Tuning a helical minibinder against a PadR family regulator

The starting design is a 92-residue minibinder that lays its second helix across a PadR family transcriptional regulator from Veillonellaceae, with its third helix adding contacts alongside. All structures and outcomes here come from computation, not from experiment.

Target sequence: MYLSVHDSDRKRAFTLASRHSLKGGTMQVQLKKGVMDMLVLALLTQSDRYGYEIVSTISEYIEISEGTIYPLFNRLKKEKYVETYLKESSTGPSRKYYHITADGRTAYNQMRQEWDEFSGVINILLKGVDYNEQK

Starting binder sequence: SIEKFERKAERAERYLRELREKVARSDSYSAEEREDLLDNIDNELEYVKNLLYDVRKAKAATPEDTERRARLIARLARAIRELERLLDILRA

Backbone model:
Amino acid sequence: MYLSVHDSDRKRAFTLASRHSLKGGTMQVQLKKGVMDMLVLALLTQSDRYGYEIVSTISEYIEISEGTIYPLFNRLKKEKYVETYLKESSTGPSRKYYHITADGRTAYNQMRQEWDEFSGVINILLKGVDYNEQK
Amino acid sequence: SIEKFERKAERAERYLRELREKVARSDSYSAEEREDLLDNIDNELEYVKNLLYDVRKAKAATPEDTERRARLIARLARAIRELERLLDILRA
Repeated sequence: MYLSVHDSDRKRAFTLASRHSLKGGTMQVQLKKGVMDMLVLALLTQSDRYGYEIVSTISEYIEISEGTIYPLFNRLKKEKYVETYLKESSTGPSRKYYHITADGRTAYNQMRQEWDEFSGVINILLKGVDYNEQK
Repeated sequence: SIEKFERKAERAERYLRELREKVARSDSYSAEEREDLLDNIDNELEYVKNLLYDVRKAKAATPEDTERRARLIARLARAIRELERLLDILRA
């Protein structure tokens, strides 16, 4: 199968791959890590949420390890992309809510742009390539 | 059953509280390392407590209720395994 890619698309893919591979091993590991950060921030752009709610929502679509998600929340808080507050409830336990900051929204927008660029390049490279789901 | 998971979670919670106190007073960690470890402990305890609360409040009046409760129990089992993994890491 011959794949044809525009020169600008190839340069973009090389730049993205190089940037993602600089910190922590394989491209697959980098992609998974960045996707989860982006998804958490995306949910928080819609509304404040508590940690259990975030995990529950993502888990409906993507299998995640609890040991993966909570270190992620800590990282986002340390980077000041989110803040936390306790919210009292008349019917249940107090819950720690996450709120996306202005810096967090900026980071989300950048992460989303990088994702759209990367996935766009991947879709170009895979265009017209068949795969078999027979087995 | 759920009582087995409740006992496991209670034991893990007690031990994590003791480890939390040791981490908080330890000079072996940098301030940044200590904050990260304490946050991880707090988050994992909060997650387990929310799961236990929801499992205890879950009703089984409809087939949908029963399925929801089963999913909560599965998540609780996984969360308890993660607590046990964290304990093993912190003990080392």

Early in helix 2, the binder's Glu32 and Asp36 form salt bridges with target Lys78. Further along, Asn40 and Asn43 hydrogen bond to target Asn74, Asn43 also reaches target Lys96, and Glu46 bonds to that lysine's backbone. Binder Tyr47 sits among the target's Tyr52, Val55, Glu66 and Tyr70. Beyond it, Asn50, Leu51 and Asp54 gather around target Tyr52, while Tyr53 rests on the target loop from Thr91 to Pro93. From helix 3, Arg75 meets target Ser56 and Glu82 meets target Gly67. Each trial is built on, and compared with, the best design so far, the current lead.

Trial 1 changes binder Asp39 to Asn. Put simply, the binder is predicted to hold the target about as before, so the mutation is not kept. The aspartate, on helix 2, only grazes target Asn74, and the asparagine finds no lasting partner. A charge on so short a side chain seems to contribute little here.

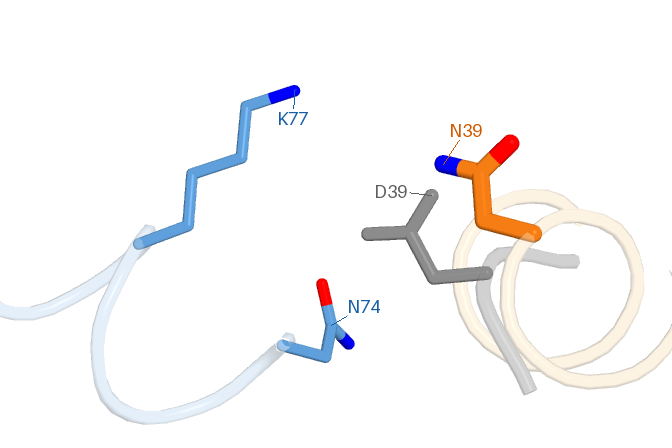
Binder Asp39 to Asn, with the old side chain in gray, the new one in orange, and target Asn74 and Lys77 in blue. In every panel, a dashed line is a polar contact in that particular model; some don't hold up in repeat predictions, and the text doesn't count them.

Trial 2 changes Glu44 to Asp, Glu46 to Asp, Tyr47 to Lys and Asn50 to Tyr, all on binder helix 2. The variant is predicted to underperform the current lead by a wide margin. It cannot be placed reliably on the target, so its contacts are unknown. Losing the ring that fits between target Tyr52 and Tyr70 is a plausible cost, though any of the mutations could contribute.

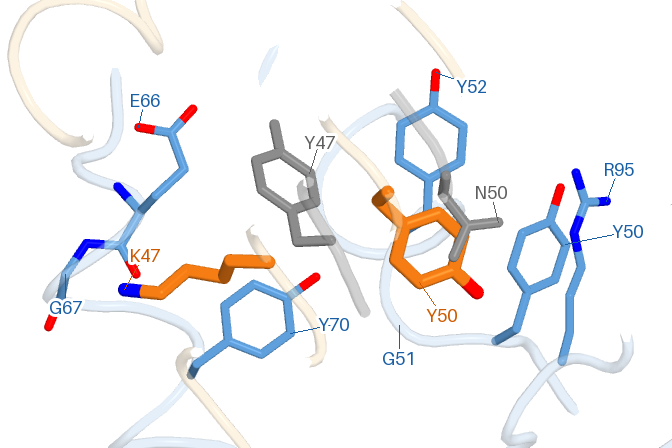
Tyr47 to Lys and Asn50 to Tyr, overlaid on the earlier pose, with target Tyr50, Tyr52, Glu66 and Tyr70.

Trial 3 combines binder Glu10 to Arg, Glu32 to Asp, Asn50 to Phe and Glu82 to Arg. The computed outcome is essentially flat, and the lead stays. Phe50 lies against target Tyr50, Tyr52 and Arg95, Arg82 pairs with target Glu66, and Arg10 stays out of the interface. However, the shorter Asp32 gives up the salt bridge to target Lys78, the binder shifts, and its Asn40 and Arg75 lose their hydrogen bonds. Gains and losses may cancel.

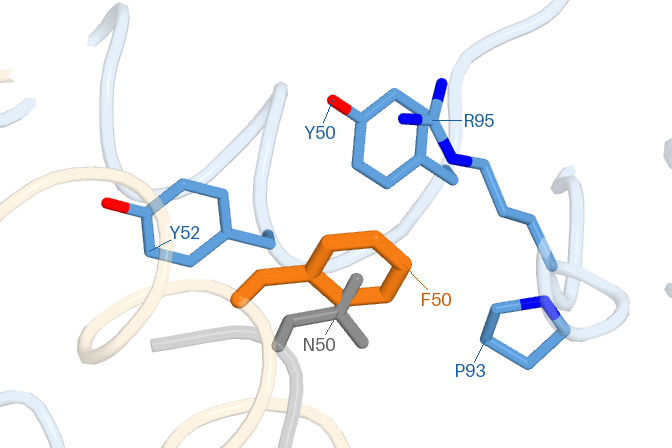
Asn50 to Phe, with target Tyr50, Tyr52, Pro93 and Arg95.

Trial 4 takes binder Asp39 to Glu and Asn43 to Glu, a pair that reads as affinity-reducing in the prediction. No dependable binding mode emerges. Asn43 normally rests on target Tyr70 and bonds to target Asn74 and Lys96, and a longer acid that cannot donate a hydrogen bond may fit that spot poorly.

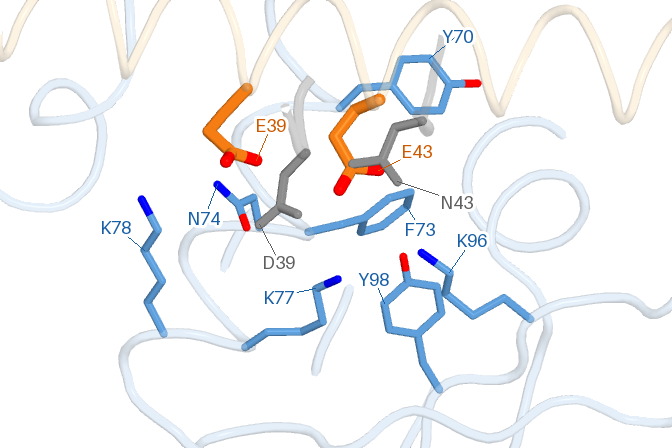
Asn43 to Glu and Asp39 to Glu, with target Tyr70, Asn74, Lys77 and Lys96.

Trial 5 brings binder Glu32 to Asp, Asp36 to Gln, Asn40 to His and Leu51 to Ile. Set against the current lead, this variant is expected to bind more weakly. Its placement is uncertain, but shortening one acidic partner of target Lys78 while neutralizing the other could loosen that end of helix 2.

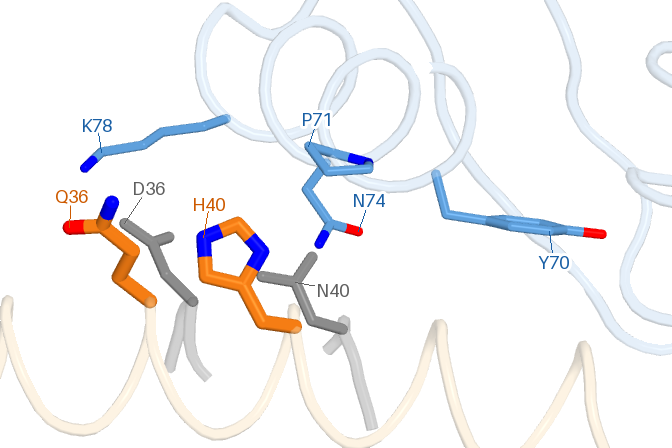
Asn40 to His and Asp36 to Gln, overlaid on the earlier pose, with target Tyr70, Pro71, Asn74 and Lys78.

Trial 6 changes binder Leu51 to Phe and Asp54 to Asn. In plain terms, the predicted grip is far looser. Both original residues touch target Tyr52, and Asp54 hydrogen bonds to it. A bulky ring might crowd that tyrosine, and an amide is usually a weaker acceptor than a carboxylate, but there is no trustworthy structure in which to check either idea.

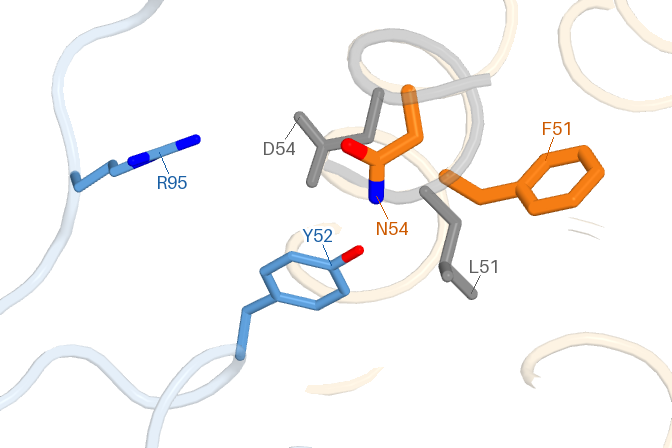
Asp54 to Asn and Leu51 to Phe, overlaid on the earlier pose, with target Tyr52 and Arg95.

Trial 7 pairs binder Asp39 to Glu with Glu44 to His. The variant is predicted to outperform the current lead, and both mutations are carried forward. With its extra methylene, Glu39 lies along target Asn74 and forms salt bridges with target Lys77 and Lys96. His44 settles against target Glu66 and Tyr70, replacing an acid that only brushed them and may have been repelled by Glu66. Elsewhere, binder Glu46 gains contact with target Arg95, while Asn40 loses its hydrogen bond and Glu82 eases off target Gly67. Since Glu39 is accommodated here, suspicion in trial 4 falls on Glu43.

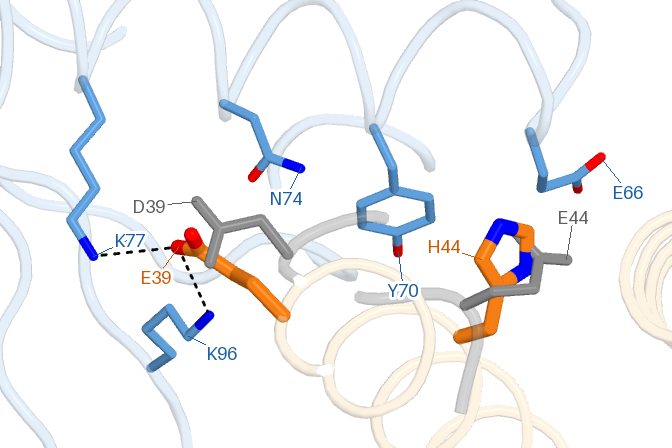
Asp39 to Glu and Glu44 to His, with target Glu66, Tyr70, Asn74, Lys77 and Lys96.

Trial 8 introduces binder Asn40 to Phe, Tyr47 to Val, Leu51 to Trp and Glu82 to Thr. The computed effect on binding is strongly negative, and the complex is left ill defined. Valine is probably too short to fill the tyrosine's place and cannot hydrogen bond to target Glu66, while tryptophan adds considerable bulk beside target Tyr52.

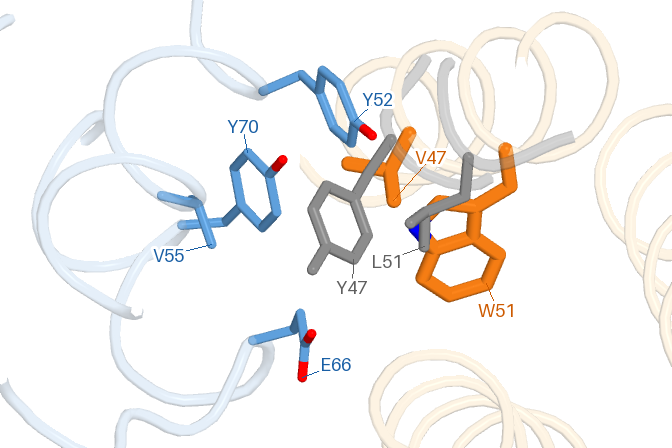
Tyr47 to Val and Leu51 to Trp, overlaid on the earlier pose, with target Tyr52, Val55, Glu66 and Tyr70.

Trial 9 changes binder Tyr15 to Glu, Glu46 to Tyr, Tyr47 to His and Leu87 to Ala. The set is modelled as affinity-enhancing and becomes the current lead. Tyr46 trades the backbone hydrogen bond and the contact with target Arg95 for packing against target Leu86, Ser94 and Lys96. His47 keeps the tyrosine's neighbors and its bond to target Glu66, and adds a bond to target Tyr70, as suits a ring that can both donate and accept. Positions 15 and 87 lie outside the interface, so the new rings are the likelier contributors.

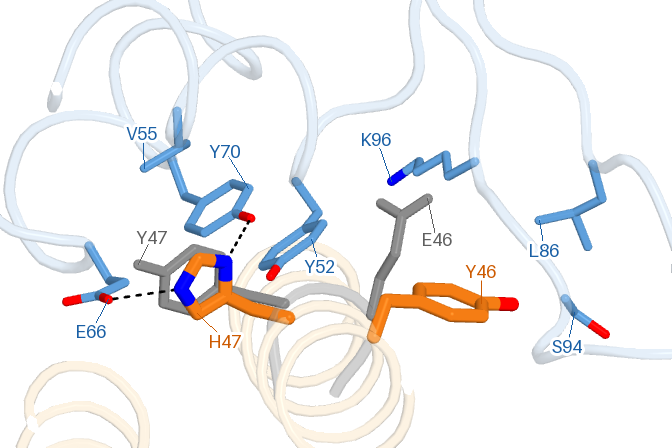
Tyr47 to His and Glu46 to Tyr, the old binder overlaid on the new pose, with target Glu66, Tyr70, Leu86, Ser94 and Lys96.

Trial 10 takes binder Ser28 to Asn, Leu37 to Tyr, Asp54 to Lys and Ala79 to Lys. Next to the current lead, the variant is expected to bind far more weakly, and it finds no convincing position. Of the replaced residues only Asp54 is firmly engaged, and lysine cannot accept a hydrogen bond from target Tyr52, which makes that mutation the main suspect.

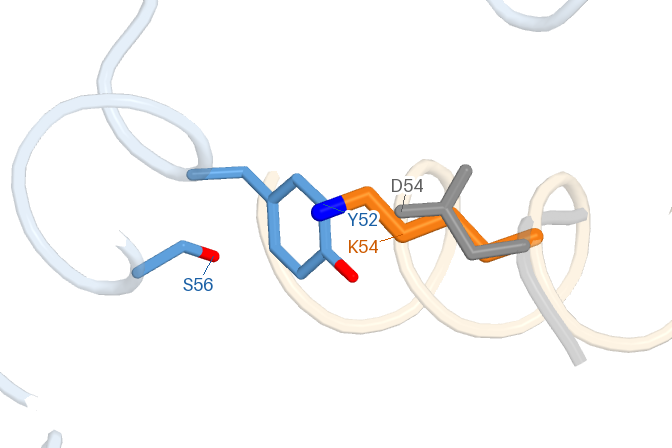
Asp54 to Lys, overlaid on the earlier pose, with target Tyr52 and Ser56.

Trial 11 combines binder Asp27 to Met, Tyr29 to Phe, Glu39 to Val and His47 to Arg. Simply put, the binder is predicted to stick much less tightly. The geometry is unresolved, but loop positions 27 and 29 have no stable contacts to lose. Valine cannot pair with target Lys77 and Lys96, and a long, flexible arginine may be a poor substitute for the compact histidine.

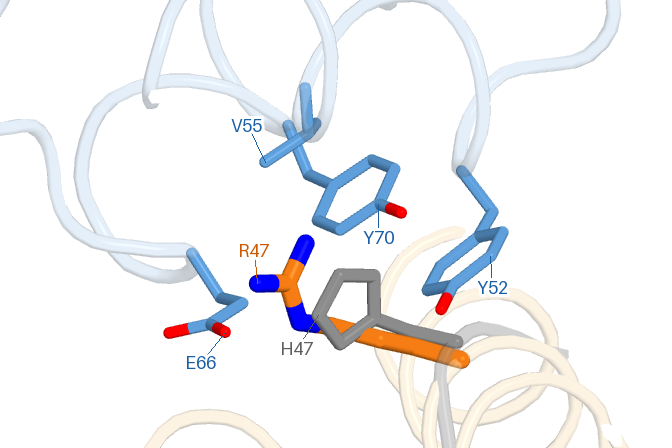
His47 to Arg, overlaid on the earlier pose, with target Tyr52, Val55, Glu66 and Tyr70.

Trial 12 changes binder Asp27 to Ser, Tyr29 to Met, His47 to Tyr and Ala79 to Tyr. As modelled, it falls short of the current lead. The loop residues stay clear of the target, and Tyr47 packs as histidine does but lacks the hydrogen bond to target Tyr70. Tyr79 leans on target Glu66, which binder His44 lets go, and binder Arg75 picks up target Tyr52. The result fits a preference for histidine at 47 without isolating it.

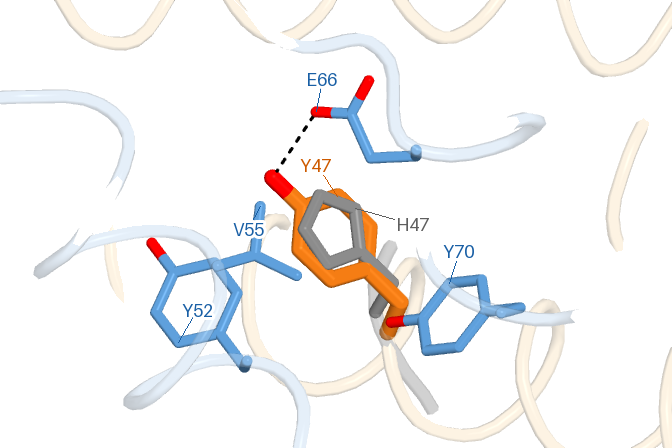
His47 to Tyr, with target Tyr52, Val55, Glu66 and Tyr70.

Trial 13 brings binder His47 to Tyr, Asn50 to Phe, Leu51 to Ala and Arg75 to Asp. The computed outcome is sharply negative for binding. In the lead, His47, Asn50 and Arg75 hydrogen bond to target Tyr70, Arg95 and Ser56, respectively. Those bonds are all at risk, but without a reliable complex the blame cannot be divided.

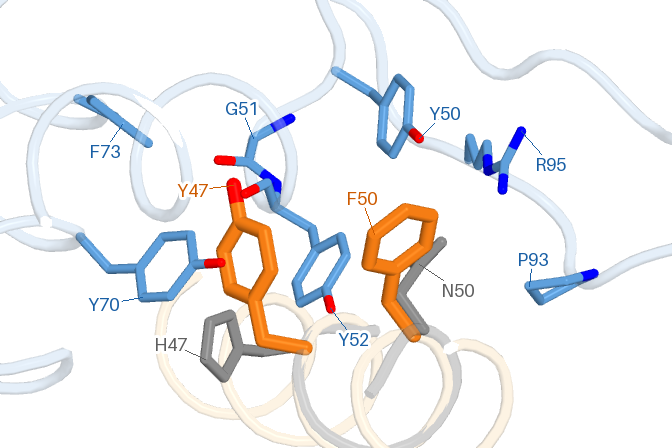
His47 to Tyr and Asn50 to Phe, overlaid on the earlier pose, with target Tyr50, Tyr52, Tyr70 and Arg95.

Trial 14 returns binder Glu39 to Asp, His44 to Glu, Tyr46 to Glu and His47 to Tyr. The prediction marks this as strongly affinity-reducing. Asp39 reaches target Lys77 but not Lys96, Glu44 merely skims the surface, Glu46 swaps the ring's packing for its old backbone bond, and Tyr47 loses the bond to target Tyr70. This suggests that these positions, as a group, account for the earlier gains.

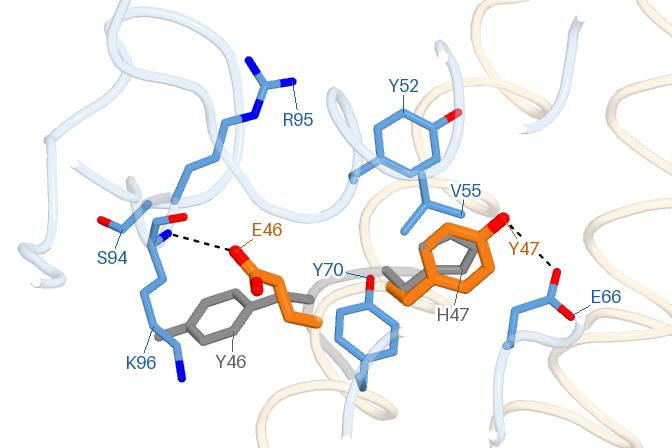
His47 to Tyr and Tyr46 to Glu, with target Tyr52, Glu66, Tyr70, Ser94 and Lys96.

Trial 15 changes binder Asn40 to Gln, Lys49 to His, Asn50 to Leu and Tyr53 to Phe. Compared with the current lead, predicted binding is far weaker, with no clear docking arrangement. Asn40 and Lys49 make only glancing contact, whereas Asn50 bonds to target Arg95 and Tyr53 to the backbone of target Thr91. Leucine and phenylalanine lack those polar groups, which may explain the drop.

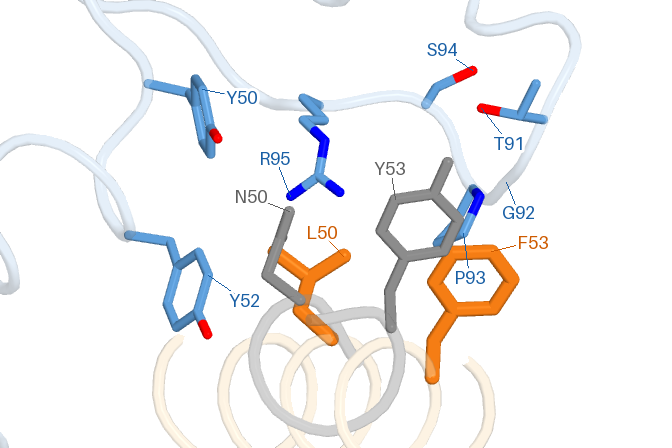
Tyr53 to Phe and Asn50 to Leu, with target Tyr52, Thr91, Gly92, Pro93 and Arg95.

Trial 16 pairs binder Asp36 to Pro with Glu82 to Arg. In short, the binder is expected to hold on far less tightly, and its position becomes uncertain. Arginine should relieve the like-charge encounter with target Glu66, and it paired with that residue in trial 3. Proline is the likelier culprit, since it removes a salt bridge to target Lys78 and tends to disrupt a helix.

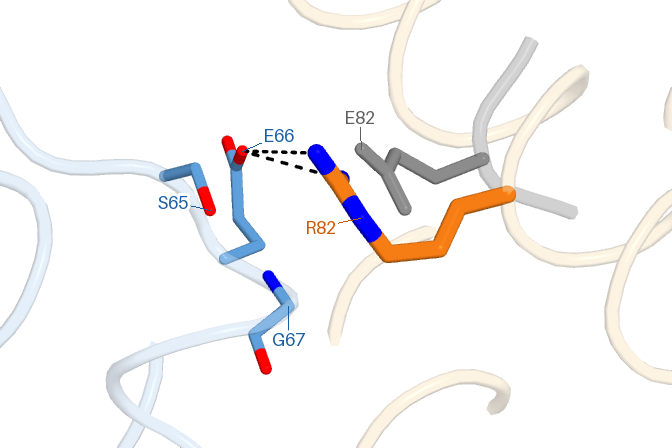
Glu82 to Arg, with target Ser65, Glu66 and Gly67.

Trial 17 changes only binder Leu51 to Ala. It outperforms the current lead by a large predicted margin and takes its place. Alanine still touches target Tyr52, and the new contacts appear on helix 3, where binder Arg78 hydrogen bonds to target Ser59 and lies against target Glu66, although Arg75 loses its bond to target Ser56. The smaller side chain may let the binder settle so that helix 3 engages better. The loss in trial 13 therefore probably comes from the accompanying mutations, alone or in combination with this one.

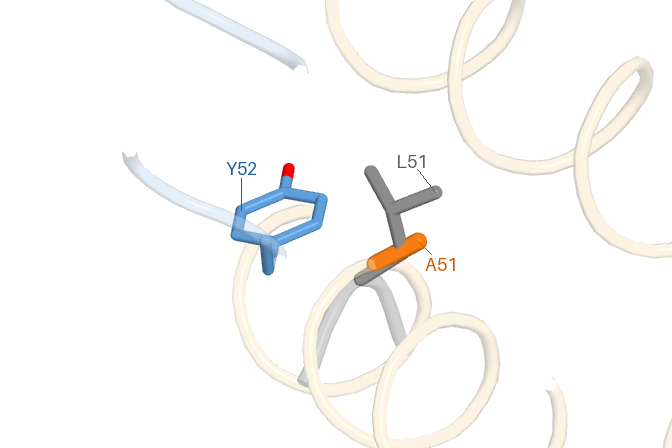
Leu51 to Ala, the old binder overlaid on the new pose, with target Tyr52.

Trial 18 takes binder Glu39 to Met, and the computed effect on binding is heavily negative. Methionine still touches target Asn74 and Lys77 but cannot form the salt bridges to Lys77 and Lys96. Binder Arg78 also loses its packing against target Glu66, and Glu82 its bond to the backbone of target Gly67. Position 39 appears to need both reach and negative charge.

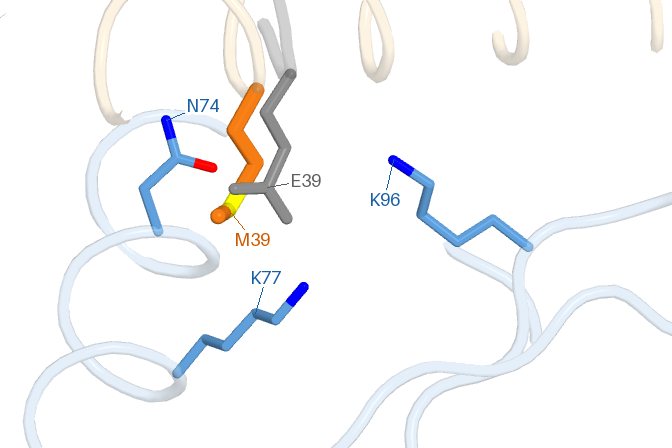
Glu39 to Met, with target Asn74, Lys77 and Lys96.

Trial 19 changes binder Phe5 to Tyr and Val55 to Leu. The pair is predicted to be roughly affinity-neutral and is not kept. Neither position, on helices 1 and 2 respectively, holds a lasting contact before or after. Binder Arg75 gains a hydrogen bond to target Tyr52, with no evident benefit.

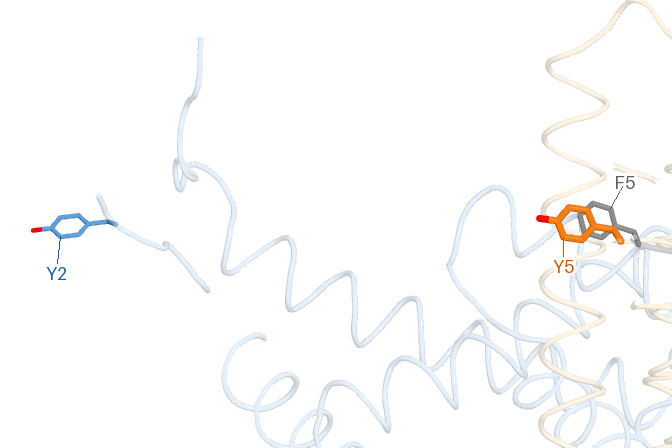
Phe5 to Tyr, with target Tyr2.

The best design overall is the one from trial 17, predicted to bind far better than the start and with a confidently modelled interface. It carries Tyr15 to Glu, Asp39 to Glu, Glu44 to His, Glu46 to Tyr, Tyr47 to His, Leu51 to Ala and Leu87 to Ala.

Final binder sequence: SIEKFERKAERAERELRELREKVARSDSYSAEEREDLLENIDNHLYHVKNALYDVRKAKAATPEDTERRARLIARLARAIRELERLADILRA

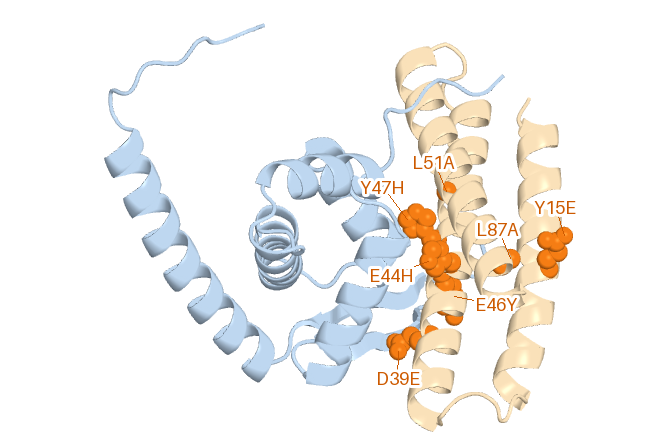
The whole final complex, with the target in pale blue, the binder in pale orange, and side chains that differ from the start as orange spheres.

For this target, the predictions favor a binder whose second helix starts acidic, with Glu32 and Asp36 facing target Lys78 and Glu39 reaching target Lys77 and Lys96. In the middle they favor an amide and polar rings: Asn43 by target Asn74, His44 on target Glu66, Tyr46 over target Leu86 and Lys96, and His47 bonding to target Glu66 and Tyr70. Around target Tyr52 they favor a small Ala51 between the hydrogen-bonding Asn50 and Asp54, with Tyr53 on the neighboring target loop. On helix 3, Arg75 and Arg78 complement target Glu60 and Glu66. The evidence is cleanest for glutamate at 39 and alanine at 51, where single mutations isolate the effect; the rest is inferred from contacts and grouped changes.

The predictions argue against a hydrophobic residue at binder position 39 and bulk at 51. More tentatively, they disfavor proline at 36, an acid at 43, 44 or 75, a side chain without a ring at 47, replacing Asp54, and stripping the polar groups from 50 and 53 together.